Side-chain swaps in a nanobody against a PTS EIIA type-2 domain-containing protein

Target sequence: MLGTWLSDATITLQESVETWQQALEICGKPLLDAGVITPEYITAIVQQHQKLGPYYVLAPGLAMPHARPEEGAKGLGLSLLKLQRGVSFGADEFDPVDIIIMLAAPDKHSHIEMISALAELFSSDVDMEKLHQAKNLEDIKKIIDRF

Starting nanobody sequence: QVQLQESGGGLVQAGGSLRLSCAASGRIFRFFAIGWYRQAPGKEREFVATITPGGITDYADSVKGRFTISRDNAKNTVYLQMNSLKPEDTAVYYCAAGIILRYGSPSDVERVYLYWGQGTQVTVSS

The two are predicted to dock like this:
């Protein structure tokens, strides 16, 4: 159930951001505040993006930032940032990105249920279209509650 | 409900060829990387090949040059063409679909397989 990891505290809506780095900082803040990640976790994602490009942009408009558990993930969690106007992640035809879901897991065993629920959402064309069109928290929660 | 269905296994002489098929639901086919794993008796399941929705392929060293993975978008089907078969290729072959997580270098990937087929037996006789 995605609602296990995505709630009012871990869903953020915003009109826009200037850069993909700002998107990662904003998206990461609920996890940082809850002690699920350390600041080094966000730094690791930024550094990996700078070296490899936007490896975590999975589909048009959709990013799932992540790093190794040992790079600063202290717990299992998700944080969703929805932008009304997407931002460039340097992902060519997948830009702009308006849905950013940061994934944190303290090991590679505990995340299977969470990743499975995300995959069901991401592979649903109908629900992803609704998520791209979402205007408020309740729109997002209705979608999340289906998974 | 069956999400992945393998077919095409069987008995073949060494040096022969077989073509395995993995029919996937449209949802799985469009989003997930789909690949093949195999398991011989008494051994751990091992990676054989994978293909992404965008057509990027990867192969285990033991099959590179002999096996070819491909996809048919019209039939939502992934194929594994197995040529120059050897007795050591004898195994149950499983189709799998999942997400690839990357961790900061091109070789540092985690393949998270969420759906598995039932398996199809391939037996290569000498």
């Amino acid at each position: 159930m995605l609602g296990t990891w995505l709630s009012d505290a871990t869903i953020t809506l915003q009109e826009s951001v200037e850069t993909w780095q700002q998107a990662l900082e904003i998206c990461g803040k609920p996890l940082l505040d809850a002690g699920v990640i350390t600041p080094e976790y966000i730094t690791a994602i930024v550094q990996q993006h700078q070296k490899l490009g936007p490896y975590y942009v999975l589909a048009p408009g959709l990013a799932m930032p992540h790093a190794r558990p040992e790079e600063g993930a202290k717990g299992l969690g998700l944080s969703l940032l929805k932008l009304q106007r997407g931002v460039s992640f340097g992902a060519d035809e997948f830009d702009p990105v308006d849905i950013i879901i940061m994934l944190a897991a303290p090991d590679k065993h505990s995340h299977i249920e969470m990743i499975s629920a995300l995959a069901e959402l991401f592979s649903s064309d109908v629900d992803m279209e609704k998520l791209h069109q979402a205007k408020n928290l309740e729109d997002i929660k209705k979608i999340i509650d289906r998974f | 409900q069956v999400q992945l269905q393998e077919s095409g296994g069987g008995l073949v002489q060494a040096g022969g060829s077989l073509r395995l098929s993995c029919a996937a639901s449209g949802r799985i086919f469009r989003f997930f990387a789909i690949g093949w794993y195999r398991q011989a008796p008494g051994k751990e399941r091992e990676f054989v090949a994978t293909i992404t929705p965008g057509g990027i392929t990867d192969y285990a060293d033991s099959v590179k040059g002999r096996f070819t993975i491909s996809r048919d978008n019209a039939k939502n089907t992934v194929y594994l063409q197995m040529n120059s078969l050897k007795p050591e290729d004898t195994a149950v072959y499983y189709c799998a679909a999942g997400i690839i997580l990357r961790y900061g270098s091109p070789s540092d990937v985690e393949r998270v397989y969420l759906y598995w087929g039932q398996g199809t037996q391939v037996t290569v006789s000498s």

The target is a PTS EIIA type-2 domain-containing protein, or possibly one domain of it. At the start, the binder's CDR1 loop lies against a helical surface bearing target A119, F122, S123 and D125. CDR3 covers target H111, I115, S116 and A119 and reaches the target loop residues H66, A67, R68 and K108. Numbering runs sequentially along each chain and follows no antibody scheme.

All structures and binding outcomes here come from computation, and none has been measured. Every swap is in the binder, and each mutant is compared with its parent sequence, the best design up to that point.

1. What does L114S do, given that this CDR3 leucine rests against target S116? Predicted binding is reduced. The serine only grazes target S116 and A119, and binder R27 loses its hydrogen bond to target S123. So short a side chain probably covers too little of the helix. The starting design remains the parent sequence.

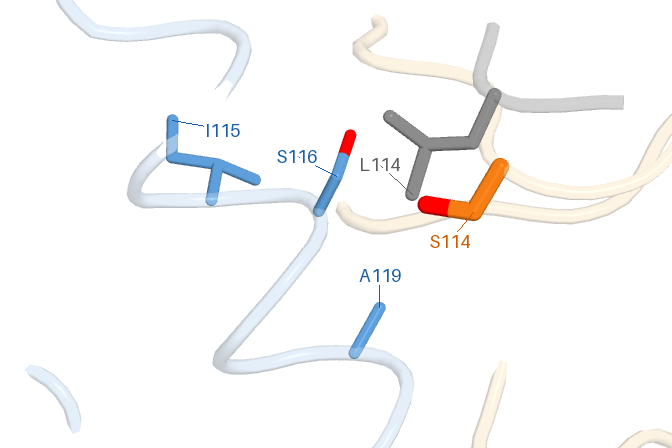
L114S, with the old side chain in gray, the new one in orange and target I115, S116 and A119 in blue. These views use one predicted model apiece and draw its polar contacts as dashes; a bond that most other predictions lack is treated as absent in the text.

2. How does S105T+L114W fare, replacing a serine that skims target L52 and the leucine beside target S116? It scores far below the parent sequence. The mutant cannot be placed reliably on the target, so there are no contacts to interpret. Tryptophan may be too bulky here, but its effect cannot be separated from the threonine's.

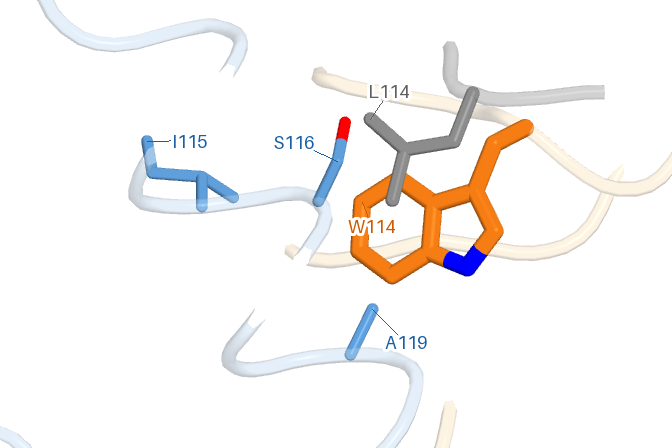
L114W beside target I115, S116 and A119.

3. Binder G104 lightly brushes target Q48 and L52, and binder L114 leans on target S116, so what follows from G104H+L114H? Predicted affinity falls. Binder H104 hydrogen-bonds to target Q48 and E71, while binder H114 bonds to target S116 and lies against I115 and A119. Binder R27 loses its bond to target S123. The added contacts do not explain the decline, though giving up glycine's flexibility could carry a cost.

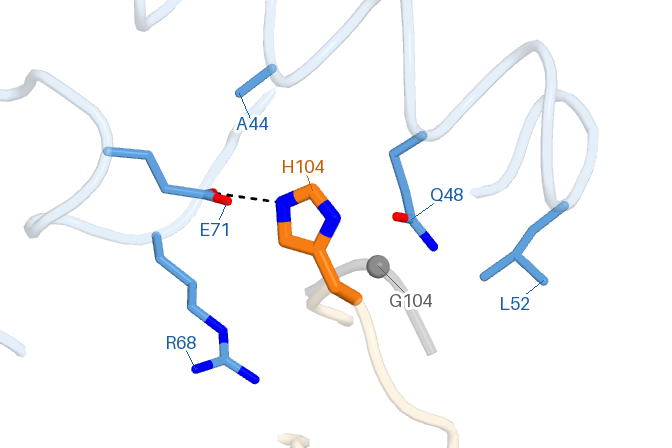
G104H among target Q48, L52, R68 and E71.

4. What about E110W+V112Y, where the glutamate touches target K108 and hydrogen-bonds to H111, and the valine sits on target I115? This mutant scores below the parent sequence. The tryptophan spreads over target P69, D107, K108 and H111. The tyrosine keeps the I115 contact and bonds to target H111 and the K108 backbone. Two large rings may crowd this patch, or the negative charge near the target lysine may be missed.

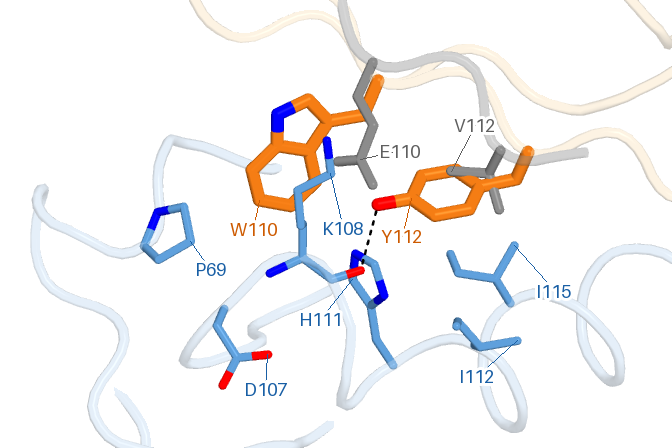
E110W+V112Y with target P69, D107, K108, H111 and I115.

5. How does the complex respond to F31R+S105Y, when the phenylalanine lies on target F122 and S123 and the serine just reaches target L52? Predicted binding is improved, and both swaps enter the parent sequence. The arginine runs along target A59, F122 and M128, hydrogen-bonds to the F122 backbone and forms a salt bridge with D125. The tyrosine only skims target R68. Arginine's nonpolar stem and charged tip seem well matched to a hydrophobic patch beside an acid, although neither swap is tested alone.

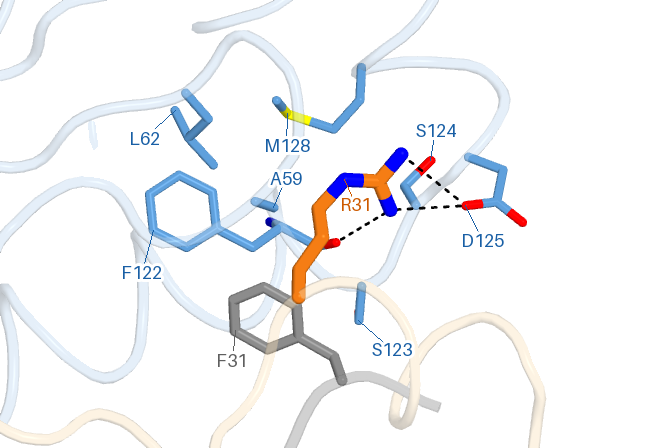
F31R with target A59, F122, S123, D125 and M128.

6. What is the effect of V112M, which lengthens the side chain resting on target I115? Predicted affinity falls sharply. The methionine touches target I112 as well as I115, while binder Y103 loses contact with target P69. These small shifts hardly account for so large a drop. A compact, rigid valine may fit against the helix better than a long, flexible chain.

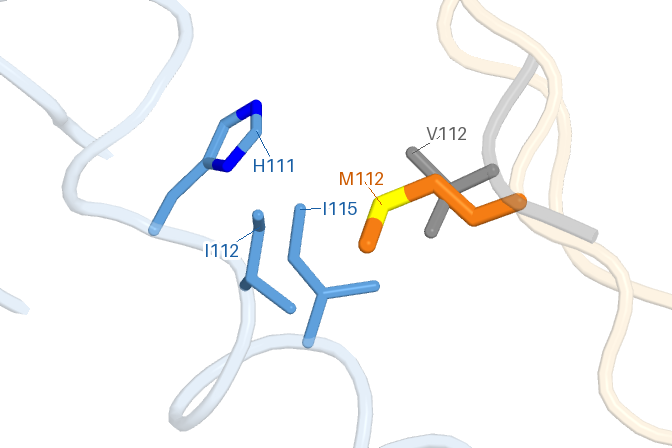
V112M against target H111, I112 and I115.

7. Binder R102 touches target Y55 and bonds through its backbone to target H66, while binder E110 engages target K108 and H111, so what does R102S+E110R bring? It is predicted to destabilize the complex. The serine keeps the backbone bond but leaves target Y55. The new arginine bonds to the backbone of target K108 and touches H111 without the former hydrogen bond. Lost packing and a positive charge near the target lysine are both plausible causes.

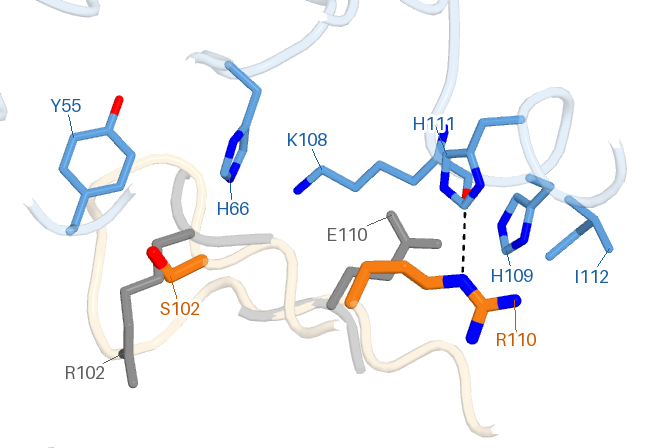
R102S+E110R with target Y55, H66, K108 and H111.

8. Where does Y105S+L114K land, exchanging a tyrosine at the edge of target R68 and a leucine on target S116 and A119? Predicted binding is about unchanged, and the parent sequence stays. The serine also just grazes target R68. The lysine hydrogen-bonds to target S116, lies along A119 and forms a salt bridge with E120. A gain at one position might offset a loss at the other, or both swaps might be neutral.

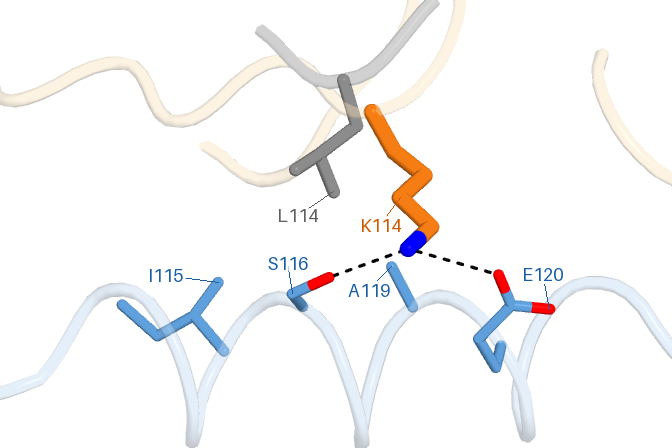
L114K near target S116, A119 and E120.

9. What happens with R27T, where the arginine leans on target S123 and bonds to its backbone? The mutant scores roughly level with the parent sequence and is not kept. The threonine still touches target S123 and hydrogen-bonds to target D125. One polar contact appears to stand in for another.

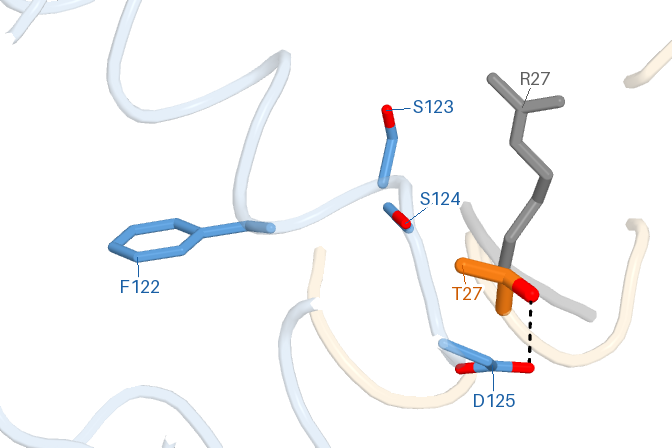
R27T beside target S123, S124 and D125.

10. How does R30L+G104L compare, given that the arginine forms a salt bridge with target D125 and the glycine brushes target Q48? Predicted binding is reduced. Binder L30 rests on target P60, and binder L104 makes only glancing contact with target Q48, K51 and L52. Its neighbor Y103 loses a backbone bond to target R68 and its contacts with target P69 and K108. The leucines seem to return too little for the lost charge pair and the disturbed CDR3.

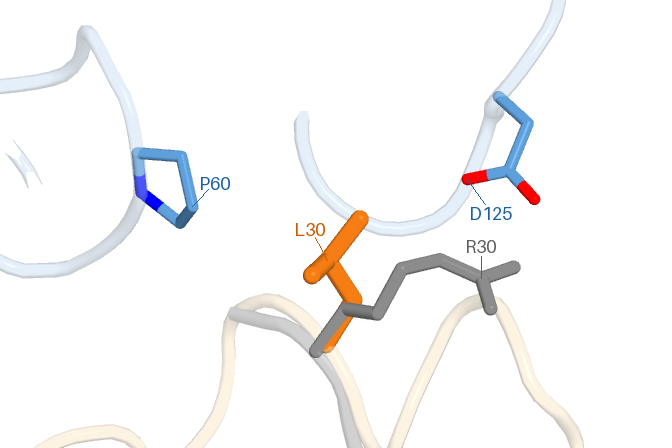
R30L with target P60 and D125.

11. Binder Y103 lies against target A67, R68, P69 and K108, with a backbone bond to R68, so what comes of Y103S? It scores far below the parent sequence. The serine retains only the packing against target A67 and R68. Binder R102 also leaves target Y55, and binder D108 loses its salt bridge to target K108. The ring probably both covers the target loop and steadies the surrounding CDR3.

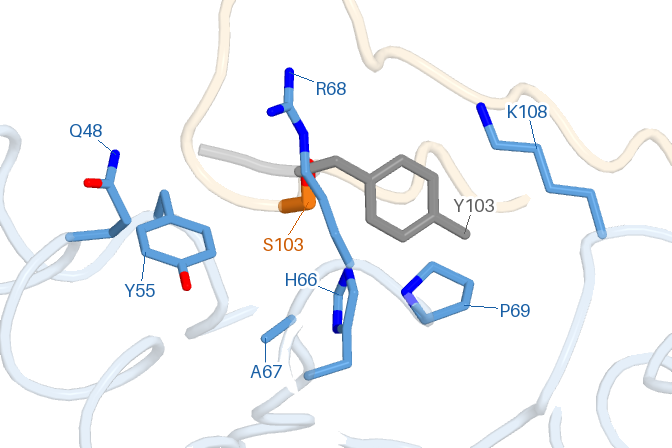
Y103S with target A67, R68, P69 and K108.

12. What does F32L do, replacing a ring that touches target A119, F122 and S123? Predicted affinity rises, and the swap joins the parent sequence. The leucine itself rests only on target A119, but binder I99 now reaches target L118, binder L101 reaches target I115, and binder Y105 reaches target Q48. Although a few other contacts are lost, the smaller hydrophobic side chain may let CDR3 settle more closely against the target.

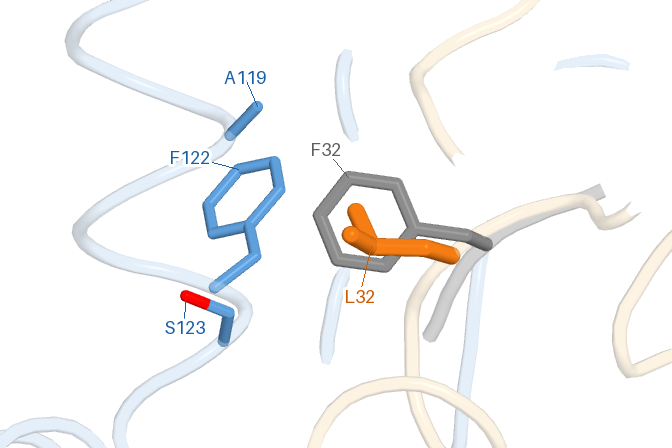
F32L against target A119, F122 and S123.

13. What about R31M+L32M, where the arginine contacts target A59, F122, D125 and M128 and the leucine sits on target A119? The pair is predicted to destabilize the complex greatly. Binder M31 keeps target A59 and F122 but loses the M128 contact, the bond to the F122 backbone and the D125 salt bridge. Binder M32 stays on target A119, while binder I99 leaves target L118 and F122. The missing charged tip is a likely cause, though either swap could contribute.

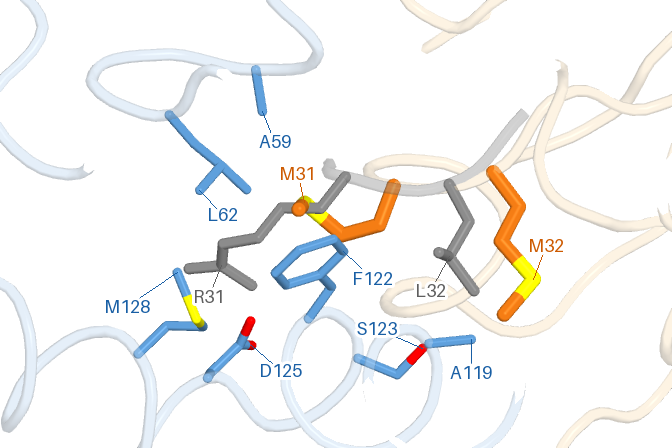
R31M+L32M with target A59, A119, F122, D125 and M128.

14. How does F29S+L114H fare, when the phenylalanine has no lasting target contact and the leucine now lies on target A119 and E120? It scores above the parent sequence, and both swaps are carried forward. Binder S29 likewise makes no consistent contact. The histidine keeps the leucine's contacts and adds hydrogen bonds to target S116 and E120, suggesting that a polar ring suits this spot. The same swap appears in mutant 3, so the partner swap or the changed background evidently matters.

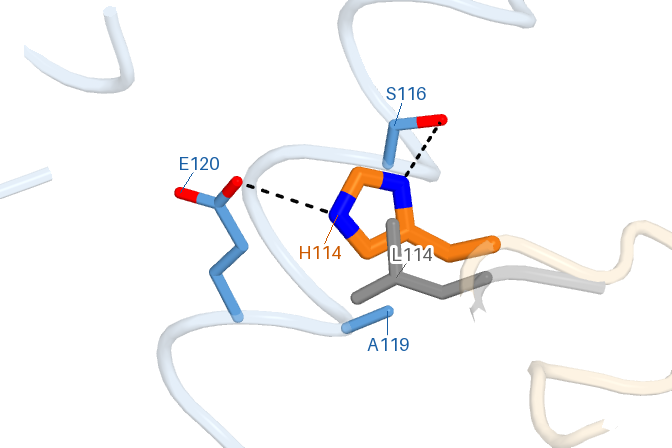
L114H with target S116, A119 and E120.

15. Binder Y103 covers target H66, A67, R68 and K108, and binder H114 bonds to target S116 and E120, so what follows from Y103F+H114A? Predicted affinity falls. The phenylalanine covers the same residues, although a backbone bond to target H66 disappears. The alanine scarcely reaches target S116 and A119. Losing the histidine's bonds and packing is a plausible reason, but a role for the tyrosine hydroxyl cannot be excluded.

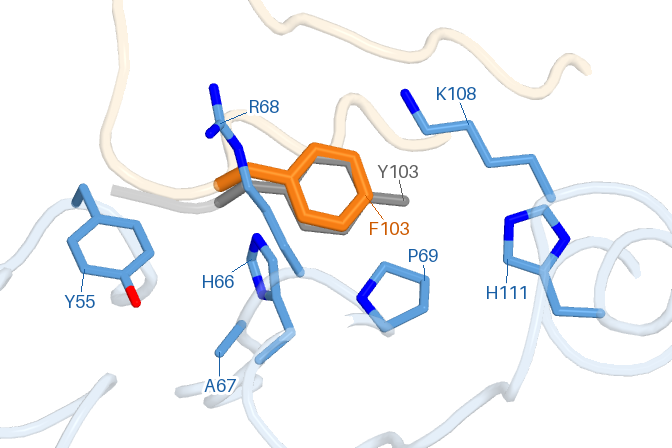
Y103F beside target H66, A67, R68 and K108.

16. What is the result of R30K+I99F, with the arginine now only skirting target A59, P60 and D125 and the isoleucine nestled among target M64, I115, L118, A119 and F122? Predicted binding is reduced. The lysine is as peripheral as the arginine. The phenylalanine adds target L58, but binder L32 loses target F122 and binder L101 loses target M64 and I115. The ring may gain its reach by displacing its neighbors.

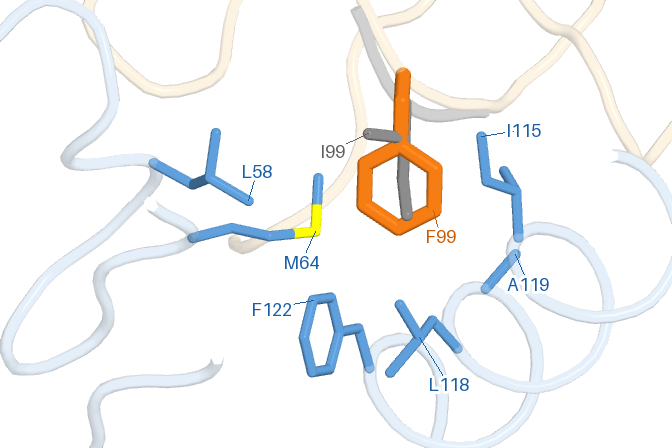
I99F among target L58, M64, I115, L118 and F122.

17. Where does L32F+Y103Q stand, replacing the leucine now on target A119, F122 and S123 and the tyrosine on target H66, A67, R68 and K108? It scores below the parent sequence. The phenylalanine keeps the leucine's partners, but the glutamine leaves the tyrosine's and only brushes target L52 and Y55. Binder R102 ends up near the like-charged target K108. Both swaps may cost something, in keeping with mutants 11 and 12.

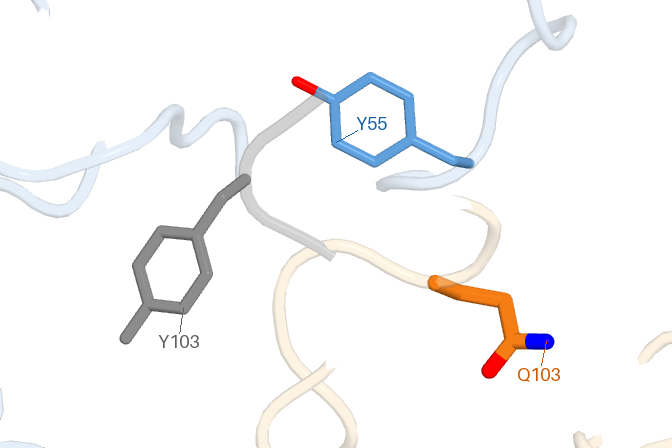
Y103Q near target Y55, with the old binder laid onto the new pose.

18. What does G54R+I99M do, given that the CDR2 glycine grazes target F94 and the isoleucine contacts target M64, I115, L118, A119 and F122? It is predicted to destabilize the complex. The arginine lies against target A91 and F94, while the methionine keeps all the isoleucine's partners except target L118. Branched isoleucine may fill this hydrophobic patch better, though replacing the glycine could also be responsible.

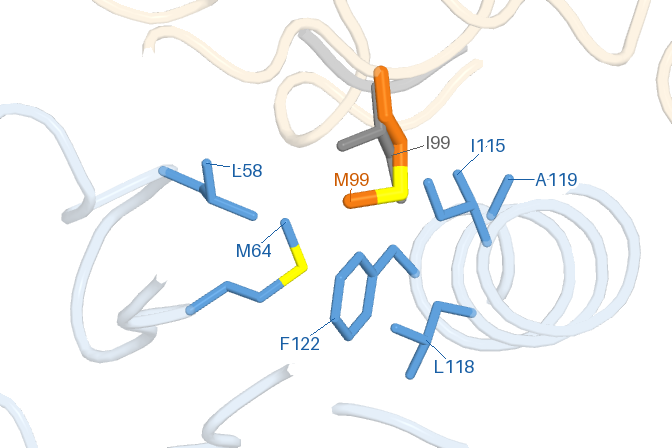
I99M among target M64, I115, L118, A119 and F122.

The best design overall is mutant 14, which carries F29S+F31R+F32L+S105Y+L114H. Its predicted binding is far better than the starting design's, and its interface is modelled with confidence.

Final nanobody sequence: QVQLQESGGGLVQAGGSLRLSCAASGRISRRLAIGWYRQAPGKEREFVATITPGGITDYADSVKGRFTISRDNAKNTVYLQMNSLKPEDTAVYYCAAGIILRYGYPSDVERVYHYWGQGTQVTVSS

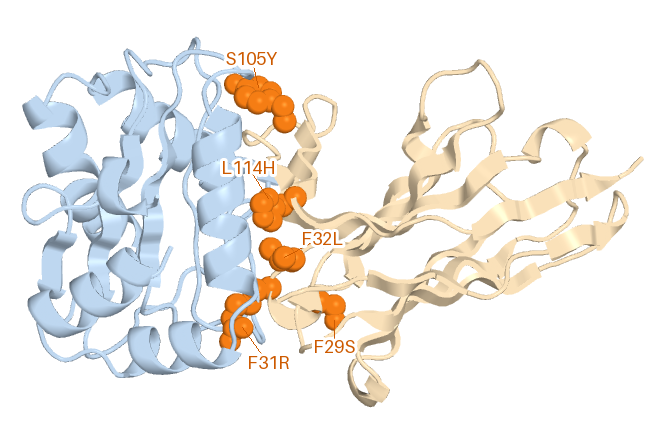
The whole final complex, with the target in pale blue, the binder in pale orange and the side chains that differ from the start as orange spheres.

The predictions favor a closely fitted hydrophobic center with polar contacts around it. Binder L32, I99, L101 and V112 cover the target surface formed by M64, I115, L118, A119 and F122, and branched aliphatic side chains appear to suit it. At the edges, the favored binder has arginine at 31 to pair with target D125, histidine at 114 to bond with target S116 and E120, and tyrosine at 103 across the target's H66 to R68 loop. Binder D108 and E110 supply negative charge near target R68, K108 and H111, and binder Y105 bonds to target E71. Binder position 27 accepts arginine or threonine.

The clearest swaps to avoid, each tested alone, are serine at binder 103 and methionine at binder 112. With less certainty, the paired swaps also argue against removing the charge at 31, placing very small or very bulky residues at 114, and replacing binder I99, G104 or E110. Additional contacts often come without better predicted binding, so each swap is best judged together with what its neighbors gain or lose.